The target is a DUF551 domain-containing protein from Oscillospiraceae.

Target sequence: MDWIKCTDRMPPDMEPVMVTVRVNDGGKQTWVDARYNPEYKEWEQLADAVGDYWEGLGKDYEVTHWMPYPEPAED

Starting antibody Fv, numbered sequentially along each chain: VH: EVQLVESGGGLVKPGGSLRLSCAASGYTNNPFAIHWVRQAPGKGLEWIGYIPMLTGDTHYNEKFKTRFTISVDKAKNSAYLQMNSLRAEDTAVYYCTRSGVTRGILFYWGQGTLVTVSS VL: DIQMTQSPSSLSASVGDRVTITCRASEDIYKELAWYQQKPGKVPKLLIYDASTLKTGVPSRFSGTGSGTDYTLTISSLQPEDVATYFCQQYNELPWTFGQGTKLEIK

The predicted pose of the binder on its target:
Amino acid sequence: MDWIKCTDRMPPDMEPVMVTVRVNDGGKQTWVDARYNPEYKEWEQLADAVGDYWEGLGKDYEVTHWMPYPEPAED
Amino acid sequence: EVQLVESGGGLVKPGGSLRLSCAASGYTNNPFAIHWVRQAPGKGLEWIGYIPMLTGDTHYNEKFKTRFTISVDKAKNSAYLQMNSLRAEDTAVYYCTRSGVTRGILFYWGQGTLVTVSS
Amino acid sequence: DIQMTQSPSSLSASVGDRVTITCRASEDIYKELAWYQQKPGKVPKLLIYDASTLKTGVPSRFSGTGSGTDYTLTISSLQPEDVATYFCQQYNELPWTFGQGTKLEIK
């Protein structure tokens, strides 16, 4: 499954996806839990998985690509 | 589970230096920041500063900025507190804590490491 | 810096009592306030953030309210395991600052 450019197509709103993020002064990274929040027109990441707390990313992190979670492996 | 483990505390003489380590584990594939917070014996909590693990862009409480340096080793998921020119008033338990990258909510705390500055 | 002042500094209450602890900020913090619990000999633990949101796993007898400069932590029915020192913390403006703590005991 290939990465989808955000400029080509955005994921469904509020749906957790895997993302490629570019950091202003760092390289790029794969993050496993991000979602797009249409109310604030920003990407969020899962800062506290136990508490289900999502935070906006601000300008230091740019989400460039996304991919849906793969289906569970079959037996 | 998220875990934070501090190490490097001990007894040091006034004017000395000490480096504390904070090893983070669990759920490290999303971004987070490490904060250093200290608690003098029988006293309250005092925020020292923080470092986002991915950007390394540190922020300090002005009170500590000249003597304390926070750094990160991203490959080890570890943050460090370098303390120089230590004084008796720096005697405290030093905690590392974890937040997300935009807000200073301290979701997770380590067990702390004791630093004693005494002649 | 934003100063955080807790009241009272200490209190004793009986099991089952309603307990109220207040935290006042020196300027508006727009509900960017957390409460932490530190049981004797233990490390601090987050209870409440954004003034009123309970962290997952925190008992429902804990609640938070407030706006502007005045914030309150309430324990609706005190339990023996609630013996602790409670701290508020603002995260509206760097440096982050804590209240001086409120020590809660069972009488």

All structures and outcomes here are computed predictions, unverified by experiment.

The first round combines heavy-chain N30V and P52Y. N30 hydrogen-bonds to target Q45 and the backbone of V32 and D33, while P52 grazes target Y61. The pair is flagged for a possible large affinity loss. No reliable pose emerges, leaving the cause unresolved.

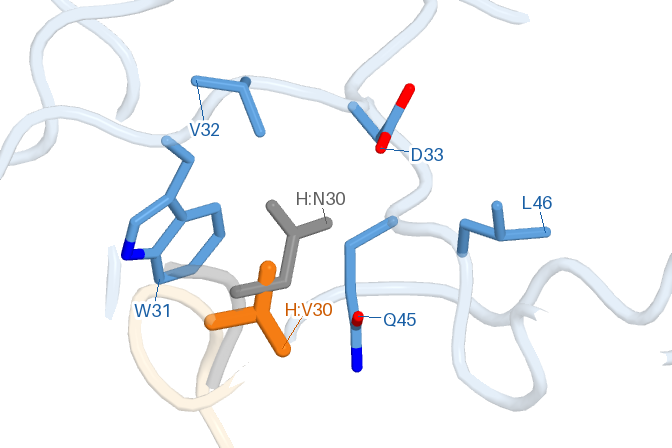
Heavy-chain N30V near target V32, D33 and Q45, with the old side chain gray, the new orange and the target blue. Here and below, any dashes link polar atoms that lie close in one sampled model; some don't hold up in repeat predictions, and the text doesn't count them.

Next come heavy-chain V101W and R103V, in CDR-H3. V101 lies against target Y61 and makes a backbone hydrogen bond to target E55; R103 hydrogen-bonds to target Y53. Our model estimates much weaker binding. Placement is uncertain, but tryptophan may crowd the site, and valine cannot replace arginine's side-chain bond.

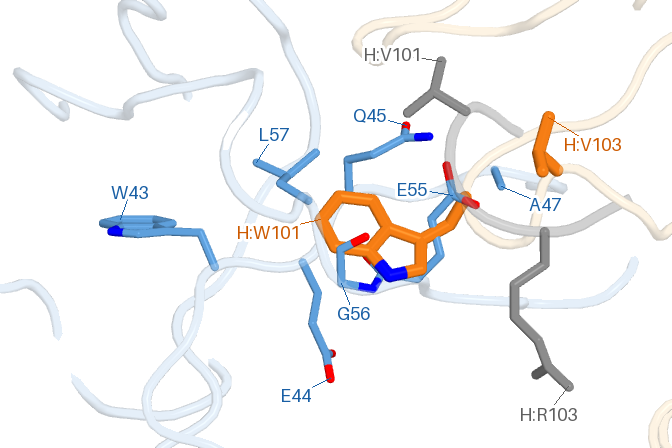
Heavy-chain V101W and R103V, overlaid on the earlier pose, near target E55 and L57.

Heavy-chain N30R and F107P replace the hydrogen-bonding asparagine and a ring resting on target D48 and Y53. The binder likely ranks far below the baseline. Its pose is unsettled; proline may distort CDR-H3 as well as removing aromatic packing.

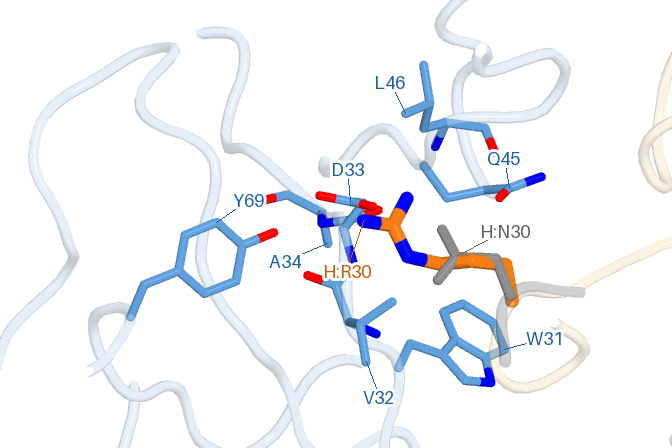
Heavy-chain N30R, overlaid on the earlier pose, near target D33 and Q45.

Heavy-chain Y27W accompanies V101Y. Y27 hydrogen-bonds to target D33 and packs against D33, L46 and A49, while V101 meets target E55 and Y61. Predicted affinity stands far below the baseline's. No dependable pose forms, perhaps because either larger side chain lacks room.

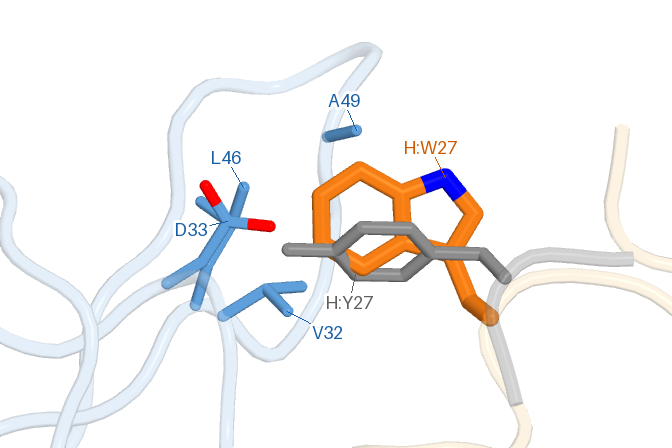
Heavy-chain Y27W near target D33, L46 and A49.

Heavy-chain N30G is paired with F107P, altering the contacts with target V32, D33 and Q45 and with target D48 and Y53, respectively. The flag is a possible affinity loss. The pose is again uncertain, and the proline shared with round three is a plausible but unisolated cause.

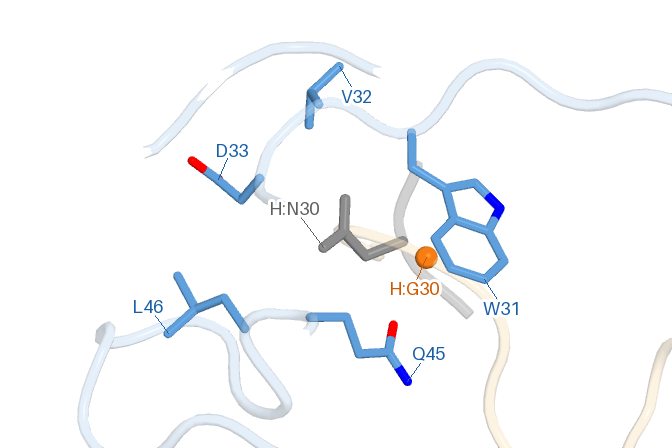
Heavy-chain N30G near target V32, D33 and Q45.

Heavy-chain G100L and light-chain T56V change lightly engaged residues: G100 brushes target Q45, A47 and E55, and T56 brushes target V50 and G51. The model estimates sharply diminished binding. It finds no firm pose; glycine may provide clearance or a backbone shape that leucine cannot.

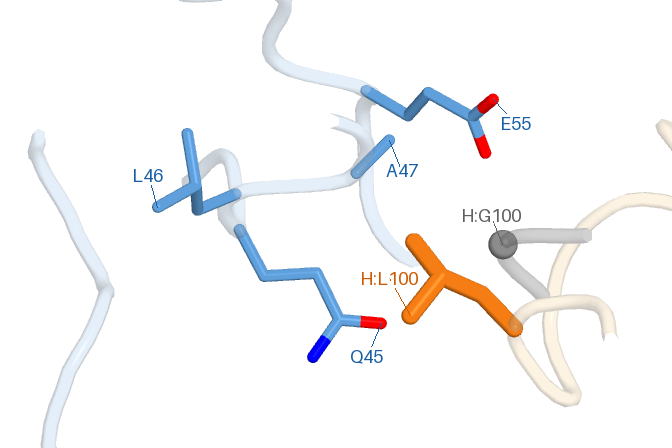
Heavy-chain G100L near target Q45, A47 and E55.

Heavy-chain R103V and light-chain T56L affect the hydrogen bond to target Y53 and the glancing contact with target V50 and G51. This binder likely falls well below the baseline. Its placement is unreliable, as in the earlier R103V round, suggesting that the arginine matters.

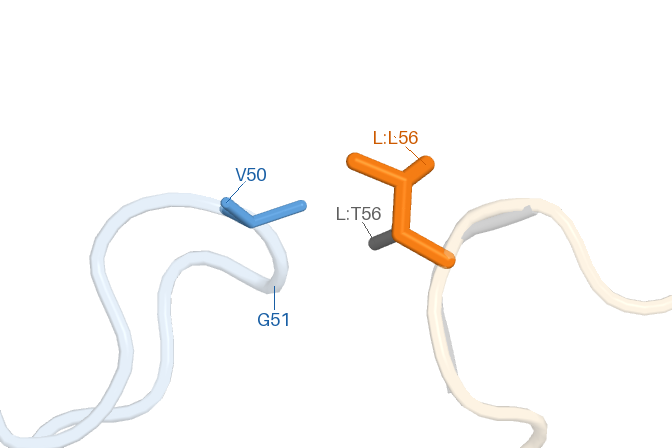
Light-chain T56L, overlaid on the earlier pose, near target V50 and G51.

Heavy-chain P31F and F107M follow. P31 packs against target W31 and Q45, with a backbone hydrogen bond to the latter; F107 covers target D48 and Y53. Expected affinity is far below the baseline's. No clear pose results, possibly because compact proline and flat phenylalanine fit better than their replacements.

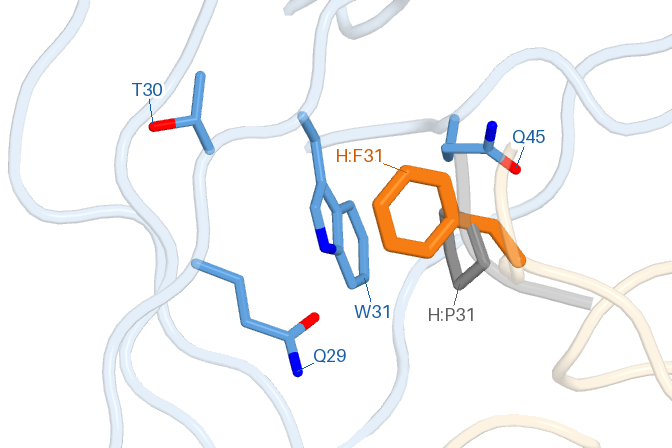
Heavy-chain P31F near target W31 and Q45.

Heavy-chain Y27L and F107I substitute aliphatic side chains for rings contacting target D33, L46 and A49, and target D48 and Y53, respectively. They are flagged for a possible affinity loss. The pose is doubtful, though the result suggests hydrophobicity alone is insufficient at one or both positions.

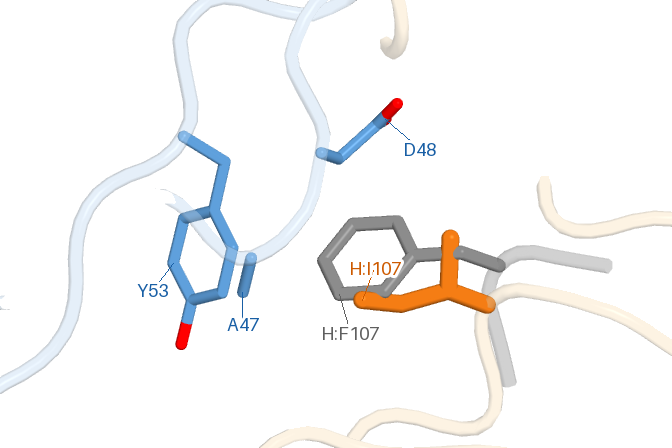
Heavy-chain F107I near target D48 and Y53.

Heavy-chain T55D joins the light-chain framework change Y49H. T55 rests on target Y61, and Y49 on target Y53. The model estimates stronger binding, and both changes enter the baseline.

Heavy-chain D55 now meets target V23, while light-chain H49 keeps a ring against target Y53. Heavy-chain V101 gains packing on target W31, Y27 trades target D33 and L46 for V50, and N30 hydrogen-bonds to target D33 while losing V32. The benefit may come from this broader resettling.

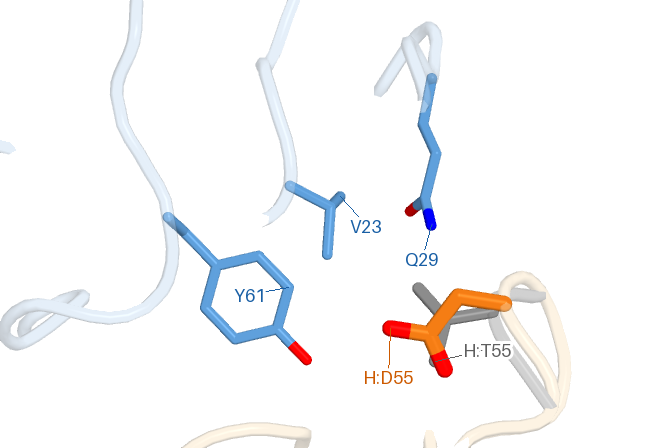
Heavy-chain T55D near target V23, Q29 and Y61, with the old binder overlaid on the new pose.

Heavy-chain N30I and P52F replace a residue hydrogen-bonded to target D33 and one skimming target Y61. The binder likely ranks above the baseline, and both changes are kept.

Heavy-chain I30 packs against target D33 and L46, F52 meets target W31, and D55 gains a hydrogen bond to target Q29. The added nonpolar packing may outweigh the backbone bonds to target E55 lost by heavy-chain V101 and R103. The similar N30V and P52Y pair fared badly on the starting design, so exact shape or context probably matters.

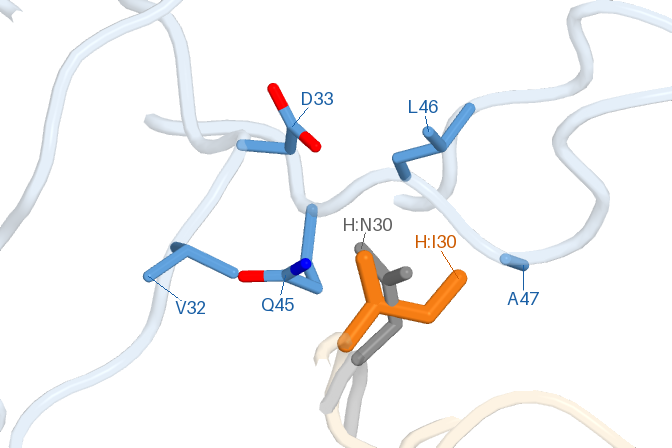
Heavy-chain N30I near target D33 and L46.

Heavy-chain P31F and T102Q are combined with light-chain D50F. P31 lies on target W31 and Q45. T102 hydrogen-bonds to target E55 and the G56 backbone and packs against L57 and Y61; D50 hydrogen-bonds to target Y53. Predicted affinity drops far below the baseline's. No trustworthy pose remains, plausibly because larger side chains disrupt close packing and polar bonds.

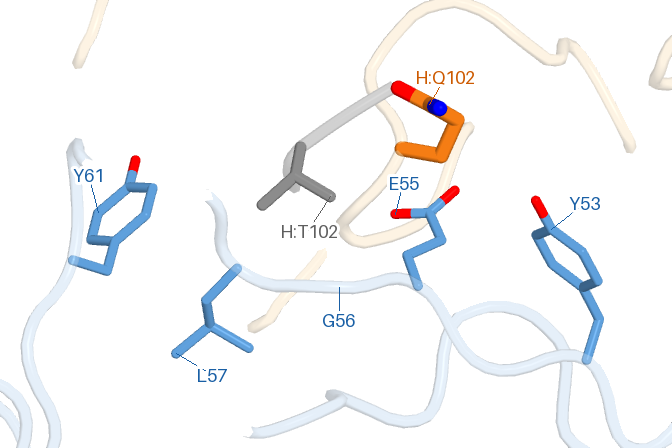
Heavy-chain T102Q, overlaid on the earlier pose, near target E55, G56 and L57.

Heavy-chain A33V, light-chain N-for-K change K31N and light-chain W96L involve residues without steady target contacts. The flag is a possible affinity gain, and all three carry forward. The replacements also make no lasting contact, although heavy-chain R103 recovers its backbone bond to target E55. Direct contacts do not explain the result; loop support is one possibility.

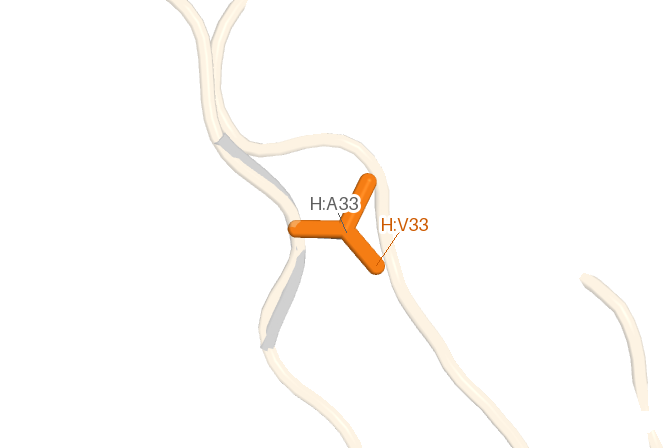
Heavy-chain A33V, with no target residue close enough to draw.

Heavy-chain L54K and D55H alter two neighbors of target Q29, the first packing against it and the second hydrogen-bonding to it. The model estimates much weaker binding. K54 has no steady contact, H55 only packs against Q29, and heavy-chain F52 leaves target W31. The original leucine and aspartate may help seat CDR-H2.

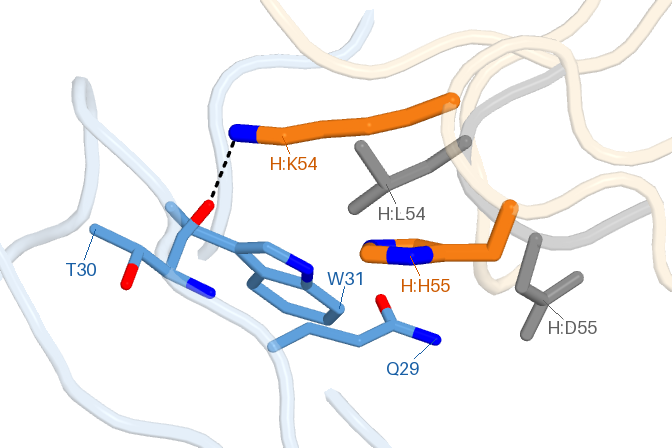
Heavy-chain L54K and D55H near target Q29 and W31.

Heavy-chain I30K and L54F change the packing on target D33 and L46 and on target Q29, respectively. The binder likely ranks far below the baseline.

The pose shifts, with K30 bonding to the target D33 backbone and F54 meeting target V23 and D25. Heavy-chain F52 and V101 lose target W31, while D55 leaves target Q29 and approaches target D60. Lost packing and like-charge repulsion probably outweigh the new contacts.

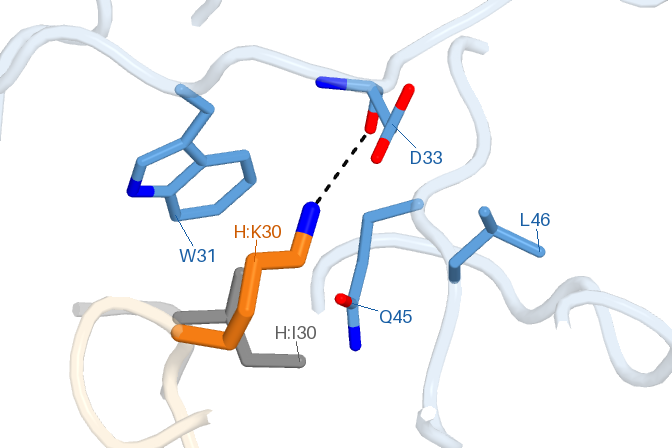
Heavy-chain I30K near target D33 and L46, with the old binder overlaid on the new pose.

Heavy-chain Y27T accompanies the reversion I30N. Y27 contacts target A49, and I30 contacts target D33 and L46. Computed affinity stands far below the baseline's. N30 recovers its original hydrogen bonds, but T27 makes no steady contact, and heavy-chain V101 and Y108 lose packing on target Y61 and D48, respectively. The restored bonds apparently cannot compensate.

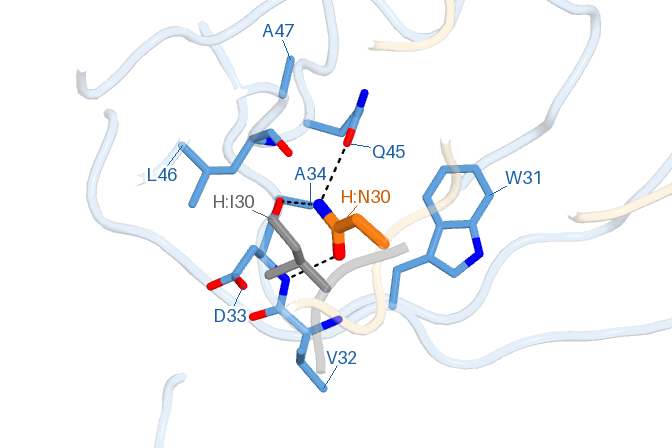
Heavy-chain I30N near target V32, D33 and Q45.

Heavy-chain P31W, D55Y and F107R replace residues contacting, in turn, target W31 and Q45, target Q29, and target D48 and Y53. They are flagged for a possible large affinity loss.

Both new aromatics hydrogen-bond to the target T30 backbone, and R107 forms a salt bridge with target E55. However, the pose shifts, and heavy-chain Y27 and I30 lose their packing. The added bulk may pry CDR-H1 out of place.

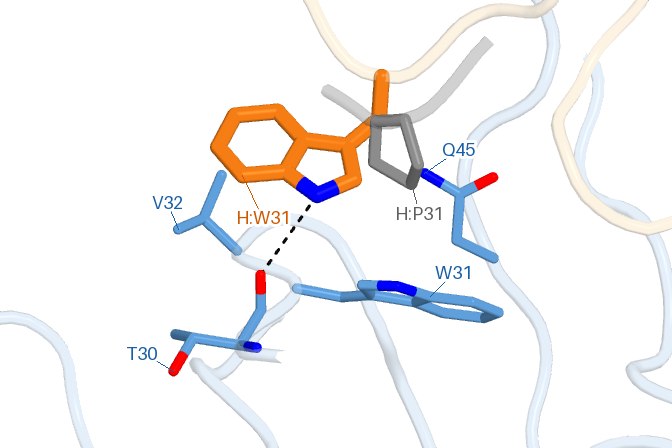
Heavy-chain P31W near target T30, W31 and V32.

Heavy-chain D55W and light-chain K55N change the hydrogen-bond partner of target Q29 and a residue that now only grazes target D48. The model estimates greatly diminished binding. Light-chain N55 stays marginal. Heavy-chain W55 packs on target Q29 and W31, while F52 and L54 lose their hold on those residues, suggesting that tryptophan displaces its neighbors.

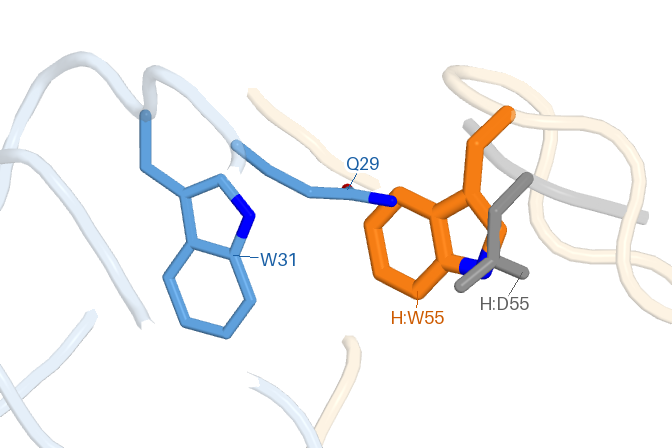
Heavy-chain D55W near target Q29 and W31.

The best design carries heavy-chain N30I, A33V, P52F and T55D, and light-chain K31N, Y49H and W96L. It has a confidently modelled interface and is predicted to bind far better than the start.

Final sequence: VH: EVQLVESGGGLVKPGGSLRLSCAASGYTNIPFVIHWVRQAPGKGLEWIGYIFMLDGDTHYNEKFKTRFTISVDKAKNSAYLQMNSLRAEDTAVYYCTRSGVTRGILFYWGQGTLVTVSS VL: DIQMTQSPSSLSASVGDRVTITCRASEDIYNELAWYQQKPGKVPKLLIHDASTLKTGVPSRFSGTGSGTDYTLTISSLQPEDVATYFCQQYNELPLTFGQGTKLEIK

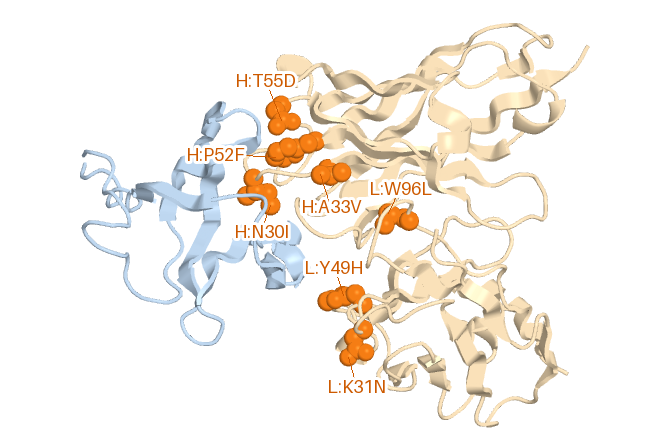
The final complex, with the target pale blue, the binder pale orange and changed side chains as orange spheres.

The predictions favor closely fitted nonpolar packing on the target's strands, though every change was tested in combination. Heavy-chain P31, F52 and V101 cover target W31, I30 lies against target D33 and L46, and Y27 reaches target A49. Target Q29 suits leucine at heavy-chain 54 beside a short hydrogen-bond acceptor at 55.

Target E55 and G56 are best served by the small, polar heavy-chain T102. Target Y53 takes packing from heavy-chain I105 and F107 and light-chain H49, with hydrogen bonds from heavy-chain R103 and light-chain D50. Heavy-chain Y108 hydrogen-bonds to target D48.

The predictions disfavor added bulk at heavy-chain 31, 100 and 101, rings at heavy-chain 55, replacing heavy-chain Y27, R103 or F107, and new polar bonds gained at the cost of existing packing.